# Antibody recognition of a helical face on YdeE

The surface covered by this antibody Fv is a largely helical face of YdeE, a predicted transcriptional regulator from Bacteroidota. Aromatic and small aliphatic side chains lie along it, bordered by loops bearing polar and charged groups. All structures, and the effects of every sequence change, are computed rather than measured.

Target sequence: METFTLLGPVIRTTNQNGQAAHDIPALWQRFFAENLAAAIPGRVDNAIYCLYTDYETDHTGPYTTLLGCRVEAGTQAPAGMETRTVPAGQYHEIVAKGNLDSGIIYDAWVTIWQSDLPRAFTADFEVYGERAADPADAEVSIFVAVR

Starting Fv: VH: QVQLQESGPGLVKPSETLSLTCTVSGGSIRGAFSYWGWIRQPPGKGLEWIGSIYQGENTNYNPSLKSRVTISVDTSKNQFSLKMNSMTAADTAVYYCAREQIDLRLLKHNRVSMYVDYWGQGTLVTVSS VL: QSALTQPPSVSGAPGQRVAISCTGSSANIGGGIVVHWYQQLPRTAPKLLIYGNSNRPSGVPDRFSGSQSGTSASLVITGLQPEDEADYFCQSLENSNLRLVFGTGTKVTVL

A model of the two together, with the target as the first chain:
């Protein structure tokens, strides 16, 4: 997979003490309520990306979540947004299928956590593209960086 | 199939607090692409959105009602609730709980949209003067 | 202001075509802001009829269609049936606070 750039609002969070269970939904709520997709310049596709990156250690430590869109390299982030470069490398794809509100994304992450995938903890991301347009019958790709 | 059922008193005295509960079956109230809301309809009149809650924590309220309204969640019972203070005769209405579905196909066009795909049966609340 | 305006009533004989307008402003219809429609049969809860301007949920007959142009939307019923006698509401989203905004409602009478 080649290098690409994501742009959107970011938060710093952790899975400890249920913090991510509050912070990540709040990011999605803000993304919807403020119509932030419309504020992202230089979009190269119509998908929404949820990126997990800047891991201090692994999934048990602090990390950054970016919710946003893929943009042309060098695109300037508006105030309140940031860019991240998803590094080139090997990624394992897991496809979650079904109703987005039935926990299919969480179930896919449980599968990843229980697997013996050699995770790199560089950048992992979820892609909400055309196949996710109907939340009741969606397909979402989850890409996990591997060594 | 998602089903919604309102419960609570049908009669409230003026100045008192309305408390309604919506029980959700066939789906979880913690879904990432749904809001859980309350909508009311005075007899013979139109629909008024009261407010909604996302992921059990993030609320949005109709500005005209915001000072009187609280929406909350009990995730262990898969229920969400409406409290409305200082009830008056003007608040007499059928109250519906609702699932507000985010339309992701419009996010691809730089827009968010939501529609109600499931409604409760409605419960009439009369405020006696 | 921010309300969606509908005619209070429309009527037609069985088999005829009726159209229901939903008039807004640039703040609540158009420019990517879409309209949804609900049918409310007498003494029942509303039911989703059309979403995203023109999409029909499973079980909604194809005689119901929706469209949007400018700051207005339209629901069209062709081949009007007696069971179509109901109230019809349009709805859009006010983006800044995710507020559902309903139209004033239209009663359809089948003559």

The prefixes H: and L: mark the antibody's heavy and light chains, and residues without a prefix belong to the target. Numbering is sequential along each chain rather than following an antibody scheme. Each candidate is built from, and compared with, the working design, the best one so far.

## 1. H:Tyr54 to Phe

H:Tyr54, in CDR-H2, rests against Pro25 and Gln29. Changing it to Phe is predicted to diminish binding sharply, and no reliable bound arrangement emerges. Only the hydroxyl is removed, so that group appears important, although the starting contacts do not show why.

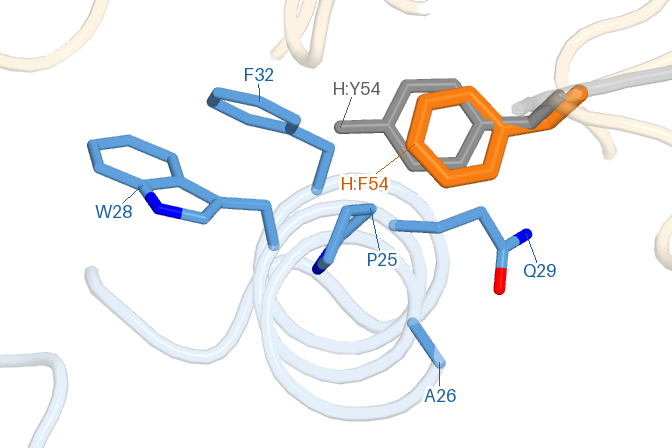
H:Tyr54 to Phe near Pro25, Trp28, Gln29 and Phe32, with the old side chain gray, the new one orange and target residues blue. The close-ups each come from a single predicted structure, whose polar contacts are dashed; only those that persist from model to model count as bonds in the text.

## 2. H:Ala32 to Pro and L:Asn95 to Met

The backbone of H:Ala32, in CDR-H1, hydrogen-bonds to Asp101, while L:Asn95, in CDR-L3, grazes Ala33 and Asn35. With Pro and Met in their places, the candidate is a poorer predicted binder. Both new residues touch the target only lightly, and the hydrogen bond is gone. Proline's lack of an amide hydrogen may contribute, but the two effects cannot be separated.

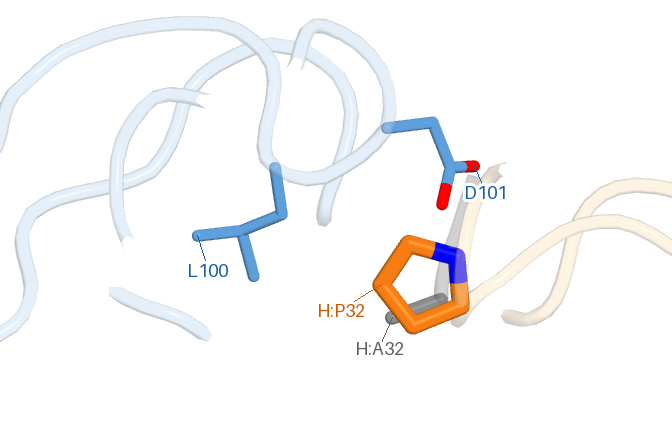
H:Ala32 to Pro beside Leu100 and Asp101.

## 3. H:Asn58 to Arg

H:Asn58, in CDR-H2, lies against Gln29. Arg here is predicted to diminish binding. It keeps that contact but gains no salt bridge, so its charge may be uncompensated, particularly with the target's Arg30 nearby.

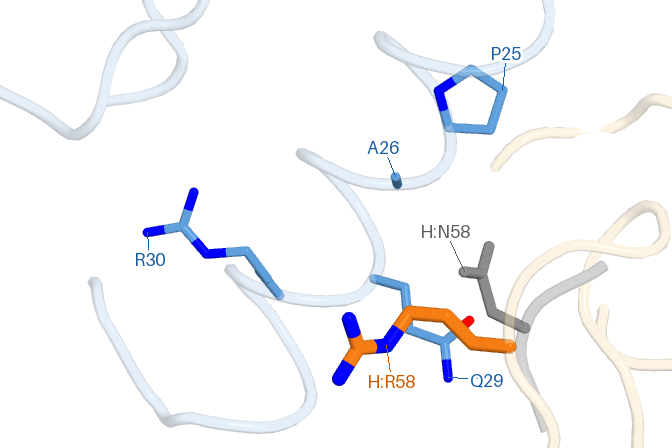
H:Asn58 to Arg near Pro25, Ala26, Gln29 and Arg30.

## 4. H:Leu107 to Ile

H:Leu107, in CDR-H3, contacts Ile48. Its isomer Ile leaves predicted binding about level and is not kept. It reaches Ala37 and Asn46 as well as Ile48, but H:Val112 loses Phe32, so the changes may offset each other.

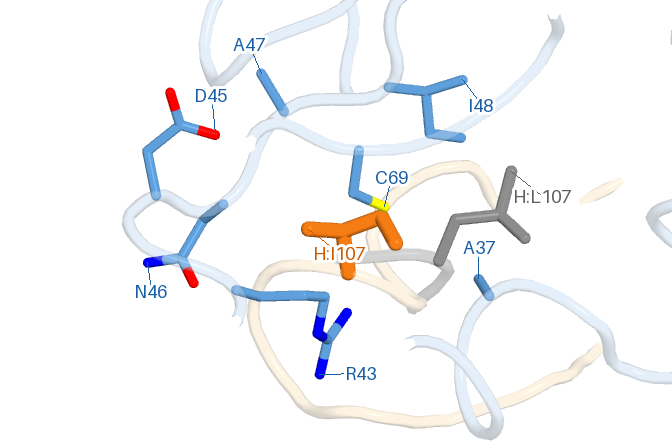
H:Leu107 to Ile near Ala37, Asn46 and Ile48.

## 5. H:Ala32 to Ile

H:Ala32, with its backbone bond to Asp101, is now replaced on its own, by Ile. This substitution is predicted to boost binding greatly, and the candidate becomes the working design. H:Ile32 packs against Trp28. Covering the indole with a larger hydrophobic group probably outweighs the hydrogen bond, which is no longer seen.

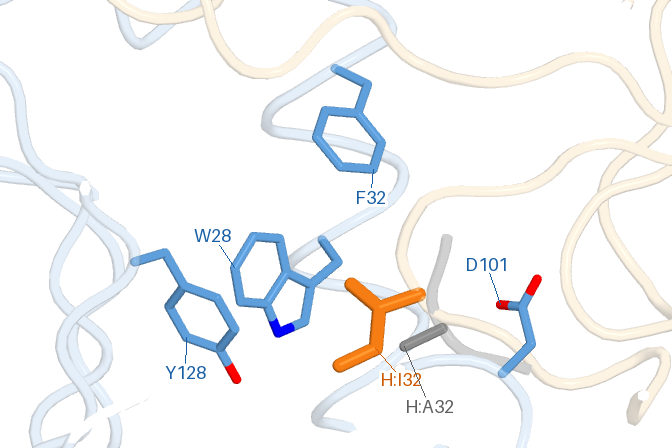
H:Ala32 to Ile near Trp28, Phe32, Asp101 and Tyr128.

## 6. H:Ile32 to Leu

Leu takes the place of H:Ile32 against Trp28. Predicted binding is essentially unchanged, and Ile stays. Leu meets the same ring, suggesting that hydrophobic bulk matters more than where the side chain branches.

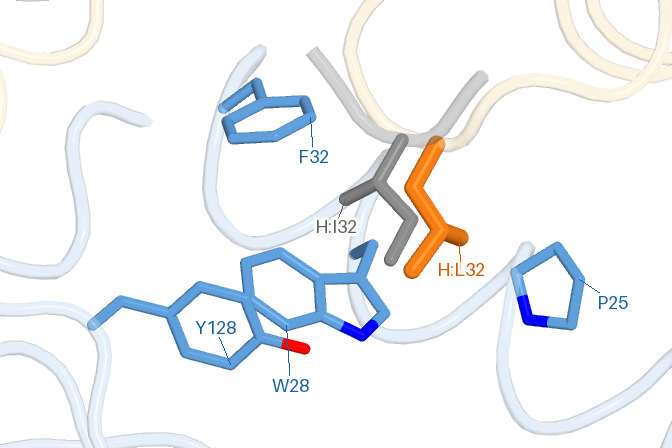
H:Ile32 to Leu near Pro25, Trp28, Phe32 and Tyr128.

## 7. H:His109 to Arg

H:His109, in CDR-H3, has no lasting contact with the target. The Arg candidate is a comparable predicted binder and is set aside. Arg finds no steady partner either, which probably explains the indifference.

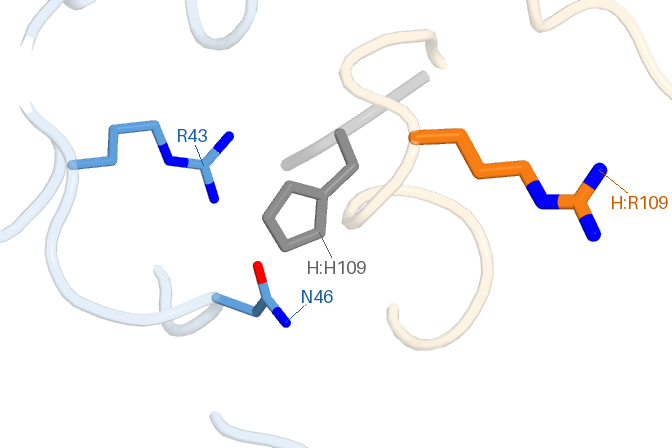
H:His109 to Arg near Arg43 and Asn46.

## 8. H:Ile32 to Asp

H:Ile32, the partner of Trp28, is exchanged for Asp. The result is a far poorer predicted binder, with no dependable placement on the target. Burying a carboxylate among nonpolar groups would be costly, an explanation consistent with the preference for Ile or Leu.

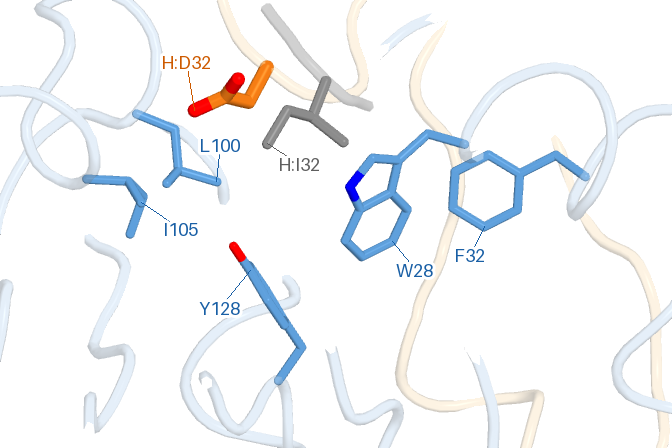
H:Ile32 to Asp near Trp28, Phe32, Leu100, Ile105 and Tyr128.

## 9. H:Gly56 to Ile and H:Asn110 to Gly

H:Gly56, in CDR-H2, makes no steady contact, and H:Asn110, in CDR-H3, now only brushes Asn35 and Ala38. Together, Ile and Gly are predicted to boost binding, and both enter the working design.

H:Ile56 grazes Ala21, and H:Gly110 lightly touches Asn35, Ala37, Ala38 and Arg43. Elsewhere H:Ile32 gains Tyr128, H:Tyr54 gains Trp28 and H:Glu57 gains His22, while CDR-H3 loosens from Ile48, Ala133 and Pro135. Closer seating of CDR-H1 and CDR-H2 may explain the gain, but neither substitution can be credited alone.

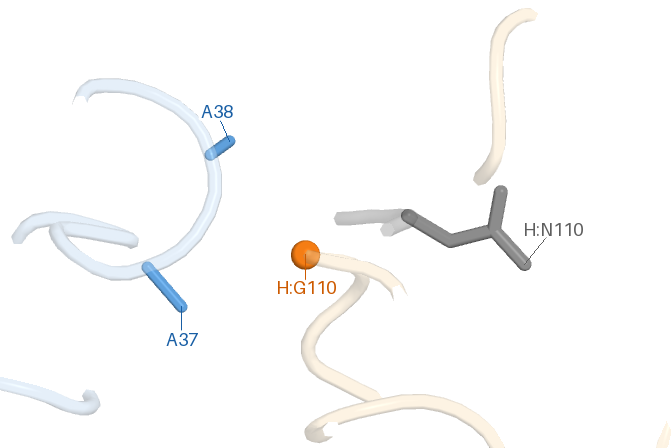
H:Asn110 to Gly beside Ala37 and Ala38.

## 10. H:Gln101 to Arg

H:Gln101, in CDR-H3, makes slight contact with Pro135. Introducing Arg gives a poorer predicted binder. It nevertheless packs against Pro135 and forms a salt bridge with Asp101, so the contacts do not explain the decline. The ion pair may fail to repay the cost of shedding water.

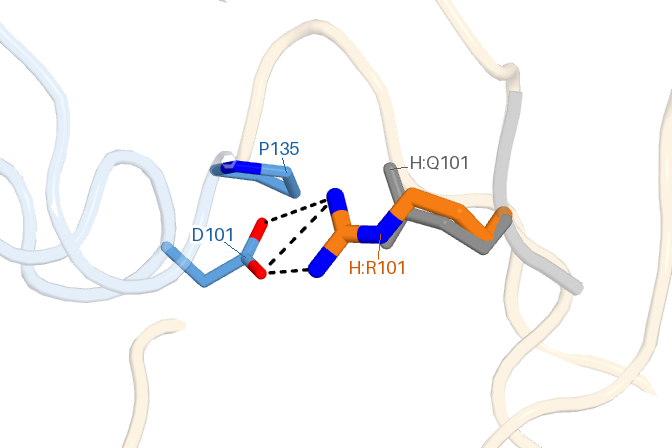
H:Gln101 to Arg near Asp101 and Pro135.

## 11. H:Gly27 to Tyr and H:Tyr35 to Trp

In CDR-H1, H:Gly27 skims Asp101, while H:Tyr35 hydrogen-bonds to Gln29 and packs against both Gln29 and Phe32. Enlarging them to Tyr and Trp is predicted to diminish binding greatly.

H:Tyr27 packs against and hydrogen-bonds to Asn99 and Asp101, but H:Trp35 holds no steady contact. The contacts with Tyr128, Trp28 and His22 gained in candidate 9 also disappear. Losing the central tyrosine may outweigh the gains at the rim, though neither change is tested alone.

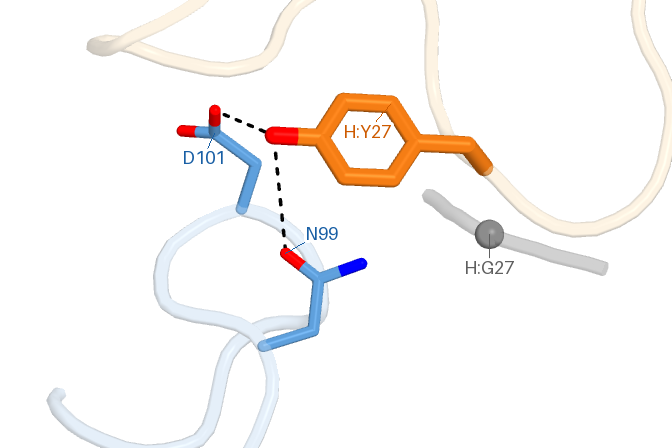
H:Gly27 to Tyr beside Asn99 and Asp101.

## 12. L:Ile29 to Val

L:Ile29, in CDR-L1, lies away from the target. Shortening it to Val has little effect on predicted binding and is not retained. Val is likewise out of reach, so the interface probably does not register the missing carbon.

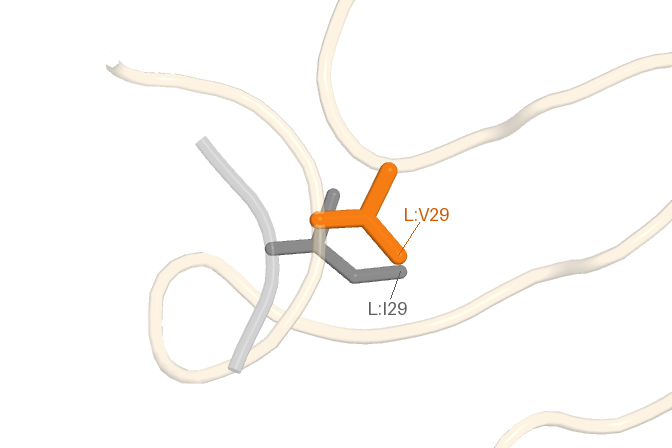
L:Ile29 to Val, with no target residue close enough to be drawn.

## 13. H:Arg111 to Ile

H:Arg111, in CDR-H3, only grazes Asn35. With Ile, predicted binding holds steady, and the working design stands. Ile touches Asn35 just as lightly, so the charge seems dispensable. H:Tyr35 and H:Tyr54 lose their packing on Gln29 without evident cost.

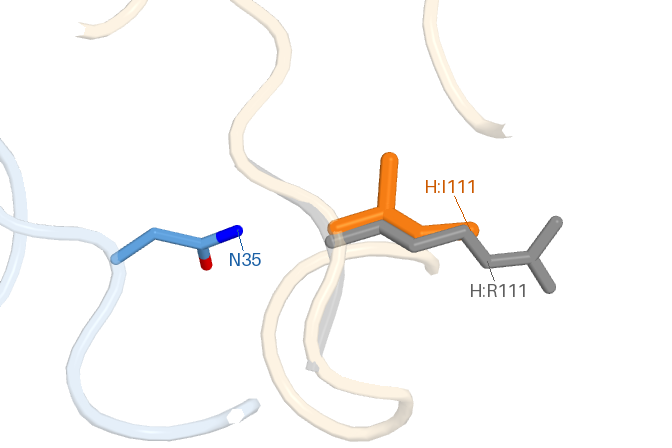
H:Arg111 to Ile beside Asn35.

## 14. H:Ser28 to Leu and H:Leu107 to Val

H:Ser28, in CDR-H1, shares a main-chain hydrogen bond with Asp101, and H:Leu107 now rests on Phe32. Changing them to Leu and Val is predicted to diminish binding.

H:Leu28 keeps the bond and adds packing on Asp101 and Ser102, while H:Val107 still meets Phe32. However, H:Val112 loses Phe32, H:Asn60 loses a hydrogen bond to Gln29, and other CDR-H3 contacts rearrange. Either a nonpolar group on a polar loop or reduced bulk in CDR-H3 could be responsible.

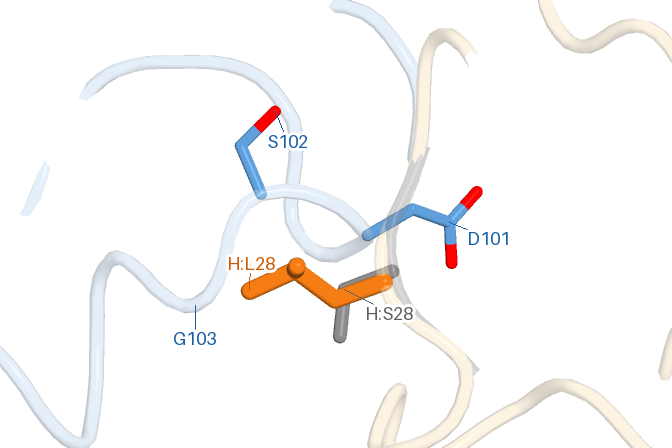
H:Ser28 to Leu beside Asp101, Ser102 and Gly103.

## 15. H:Ser34 to Arg and H:Tyr54 to Ala

H:Ser34, in CDR-H1, hydrogen-bonds to Asp101, and H:Tyr54 spans Pro25, Trp28, Gln29 and Phe32. The candidate carrying Arg and Ala is a much poorer predicted binder.

H:Arg34 forms a salt bridge with Asp101, but H:Ala54 scarcely reaches Gln29. The antibody shifts, and both H:Ile32 and H:Phe33 lose Tyr128. Given candidate 1, removal of the tyrosine is a plausible cause, although Arg may contribute.

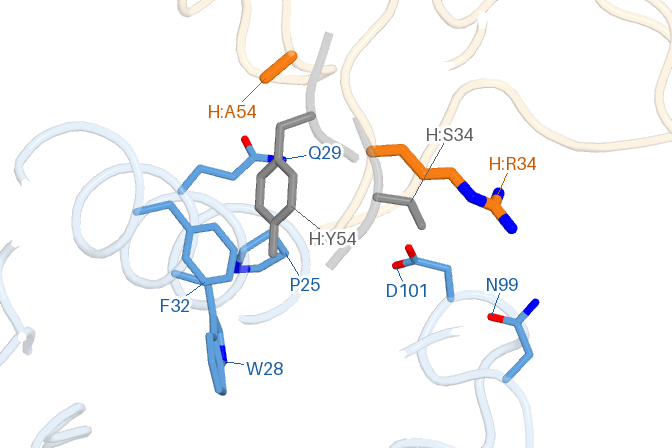
H:Tyr54 to Ala and H:Ser34 to Arg, with Pro25, Trp28, Gln29, Phe32 and Asp101.

## 16. H:Ile102 to Leu and L:Leu98 to Ile

H:Ile102, in CDR-H3, and L:Leu98, in CDR-L3, both contact Phe32, and the latter also meets Ala33. Swapping each for its isomer is predicted to diminish binding. Their partners stay the same, leaving the loss unexplained, though one or both positions may be sensitive to side-chain shape.

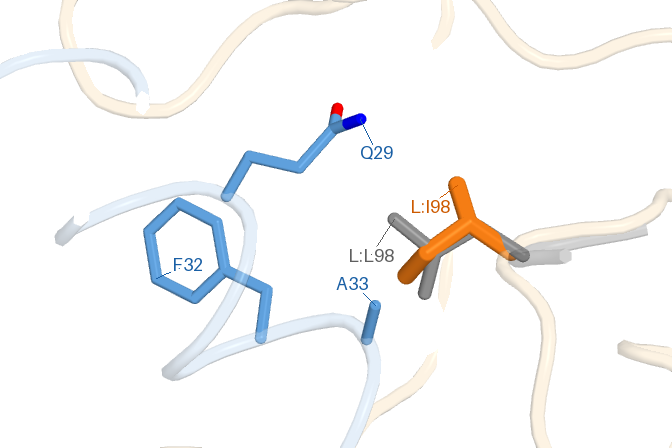
L:Leu98 to Ile near Gln29, Phe32 and Ala33.

## 17. H:Asn58 to Ile

H:Asn58, still against Gln29, is replaced by Ile. This candidate is a better predicted binder and becomes the working design.

H:Ile58 keeps the Gln29 contact, while H:Ile56 settles onto Pro25 and Ala26 and H:Ile32 gains Pro25. In exchange, H:Ile32 loses Tyr128, and H:Tyr54 loses Trp28 and Phe32. A compact nonpolar side chain seems to seat CDR-H2 on this helix better than Asn or the long, charged Arg.

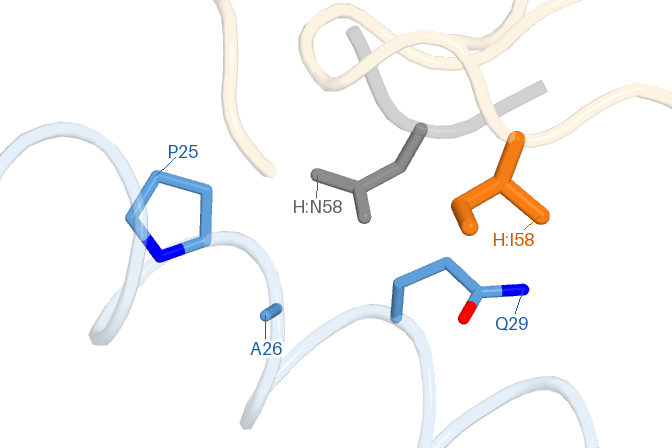
H:Asn58 to Ile near Pro25, Ala26 and Gln29.

## The resulting design

The best design overall is candidate 17, which carries H:Ala32 to Ile, H:Gly56 to Ile, H:Asn58 to Ile and H:Asn110 to Gly. It is a far better predicted binder than the starting Fv, and its interface is modelled with confidence.

Final Fv: VH: QVQLQESGPGLVKPSETLSLTCTVSGGSIRGIFSYWGWIRQPPGKGLEWIGSIYQIEITNYNPSLKSRVTISVDTSKNQFSLKMNSMTAADTAVYYCAREQIDLRLLKHGRVSMYVDYWGQGTLVTVSS VL: QSALTQPPSVSGAPGQRVAISCTGSSANIGGGIVVHWYQQLPRTAPKLLIYGNSNRPSGVPDRFSGSQSGTSASLVITGLQPEDEADYFCQSLENSNLRLVFGTGTKVTVL

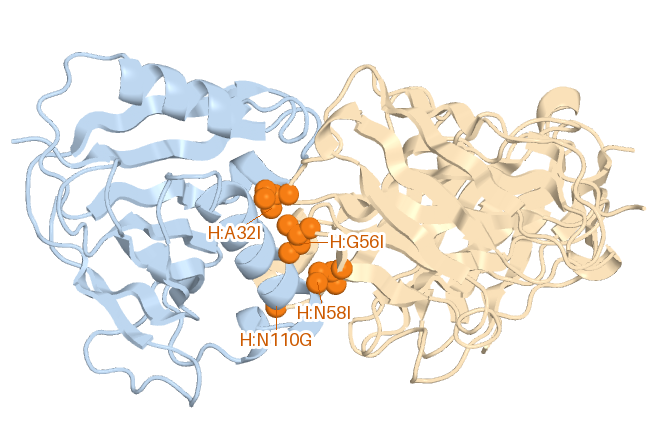
The final complex, with the target pale blue, the antibody pale orange and side chains that differ from the start as orange spheres.

## What this surface asks of a binder

The predictions favor hydrophobic coverage of the helix running from His22 to Ala33. The clearest gain comes from Ile or Leu at H:32, against Trp28. Ile also suits H:58, beside Gln29, and H:Ile56, introduced together with H:Gly110, covers His22, Pro25 and Ala26.

The computed results also favor retaining Tyr at H:54, hydroxyl included, and, on evidence from paired substitutions, H:Tyr35, H:Ile102 and L:Leu98. H:Phe33, never varied, lies against Trp28, Phe32, Leu100 and Tyr128. At the polar rim of the final model, H:Ser34 and H:Arg99 engage Asp101, and H:Lys108 pairs with Glu130. Peripheral positions H:109, H:111 and L:29 tolerate the changes tried.

The predictions argue against charge on the helical face, whether Asp at H:32 or Arg at H:58, and against trimming H:Tyr54. They also give no reason to pursue extra contacts with Asp101 at the expense of packing on the helix: the candidates that add a salt bridge or a bulky neighbor there through a new side chain are all poorer predicted binders.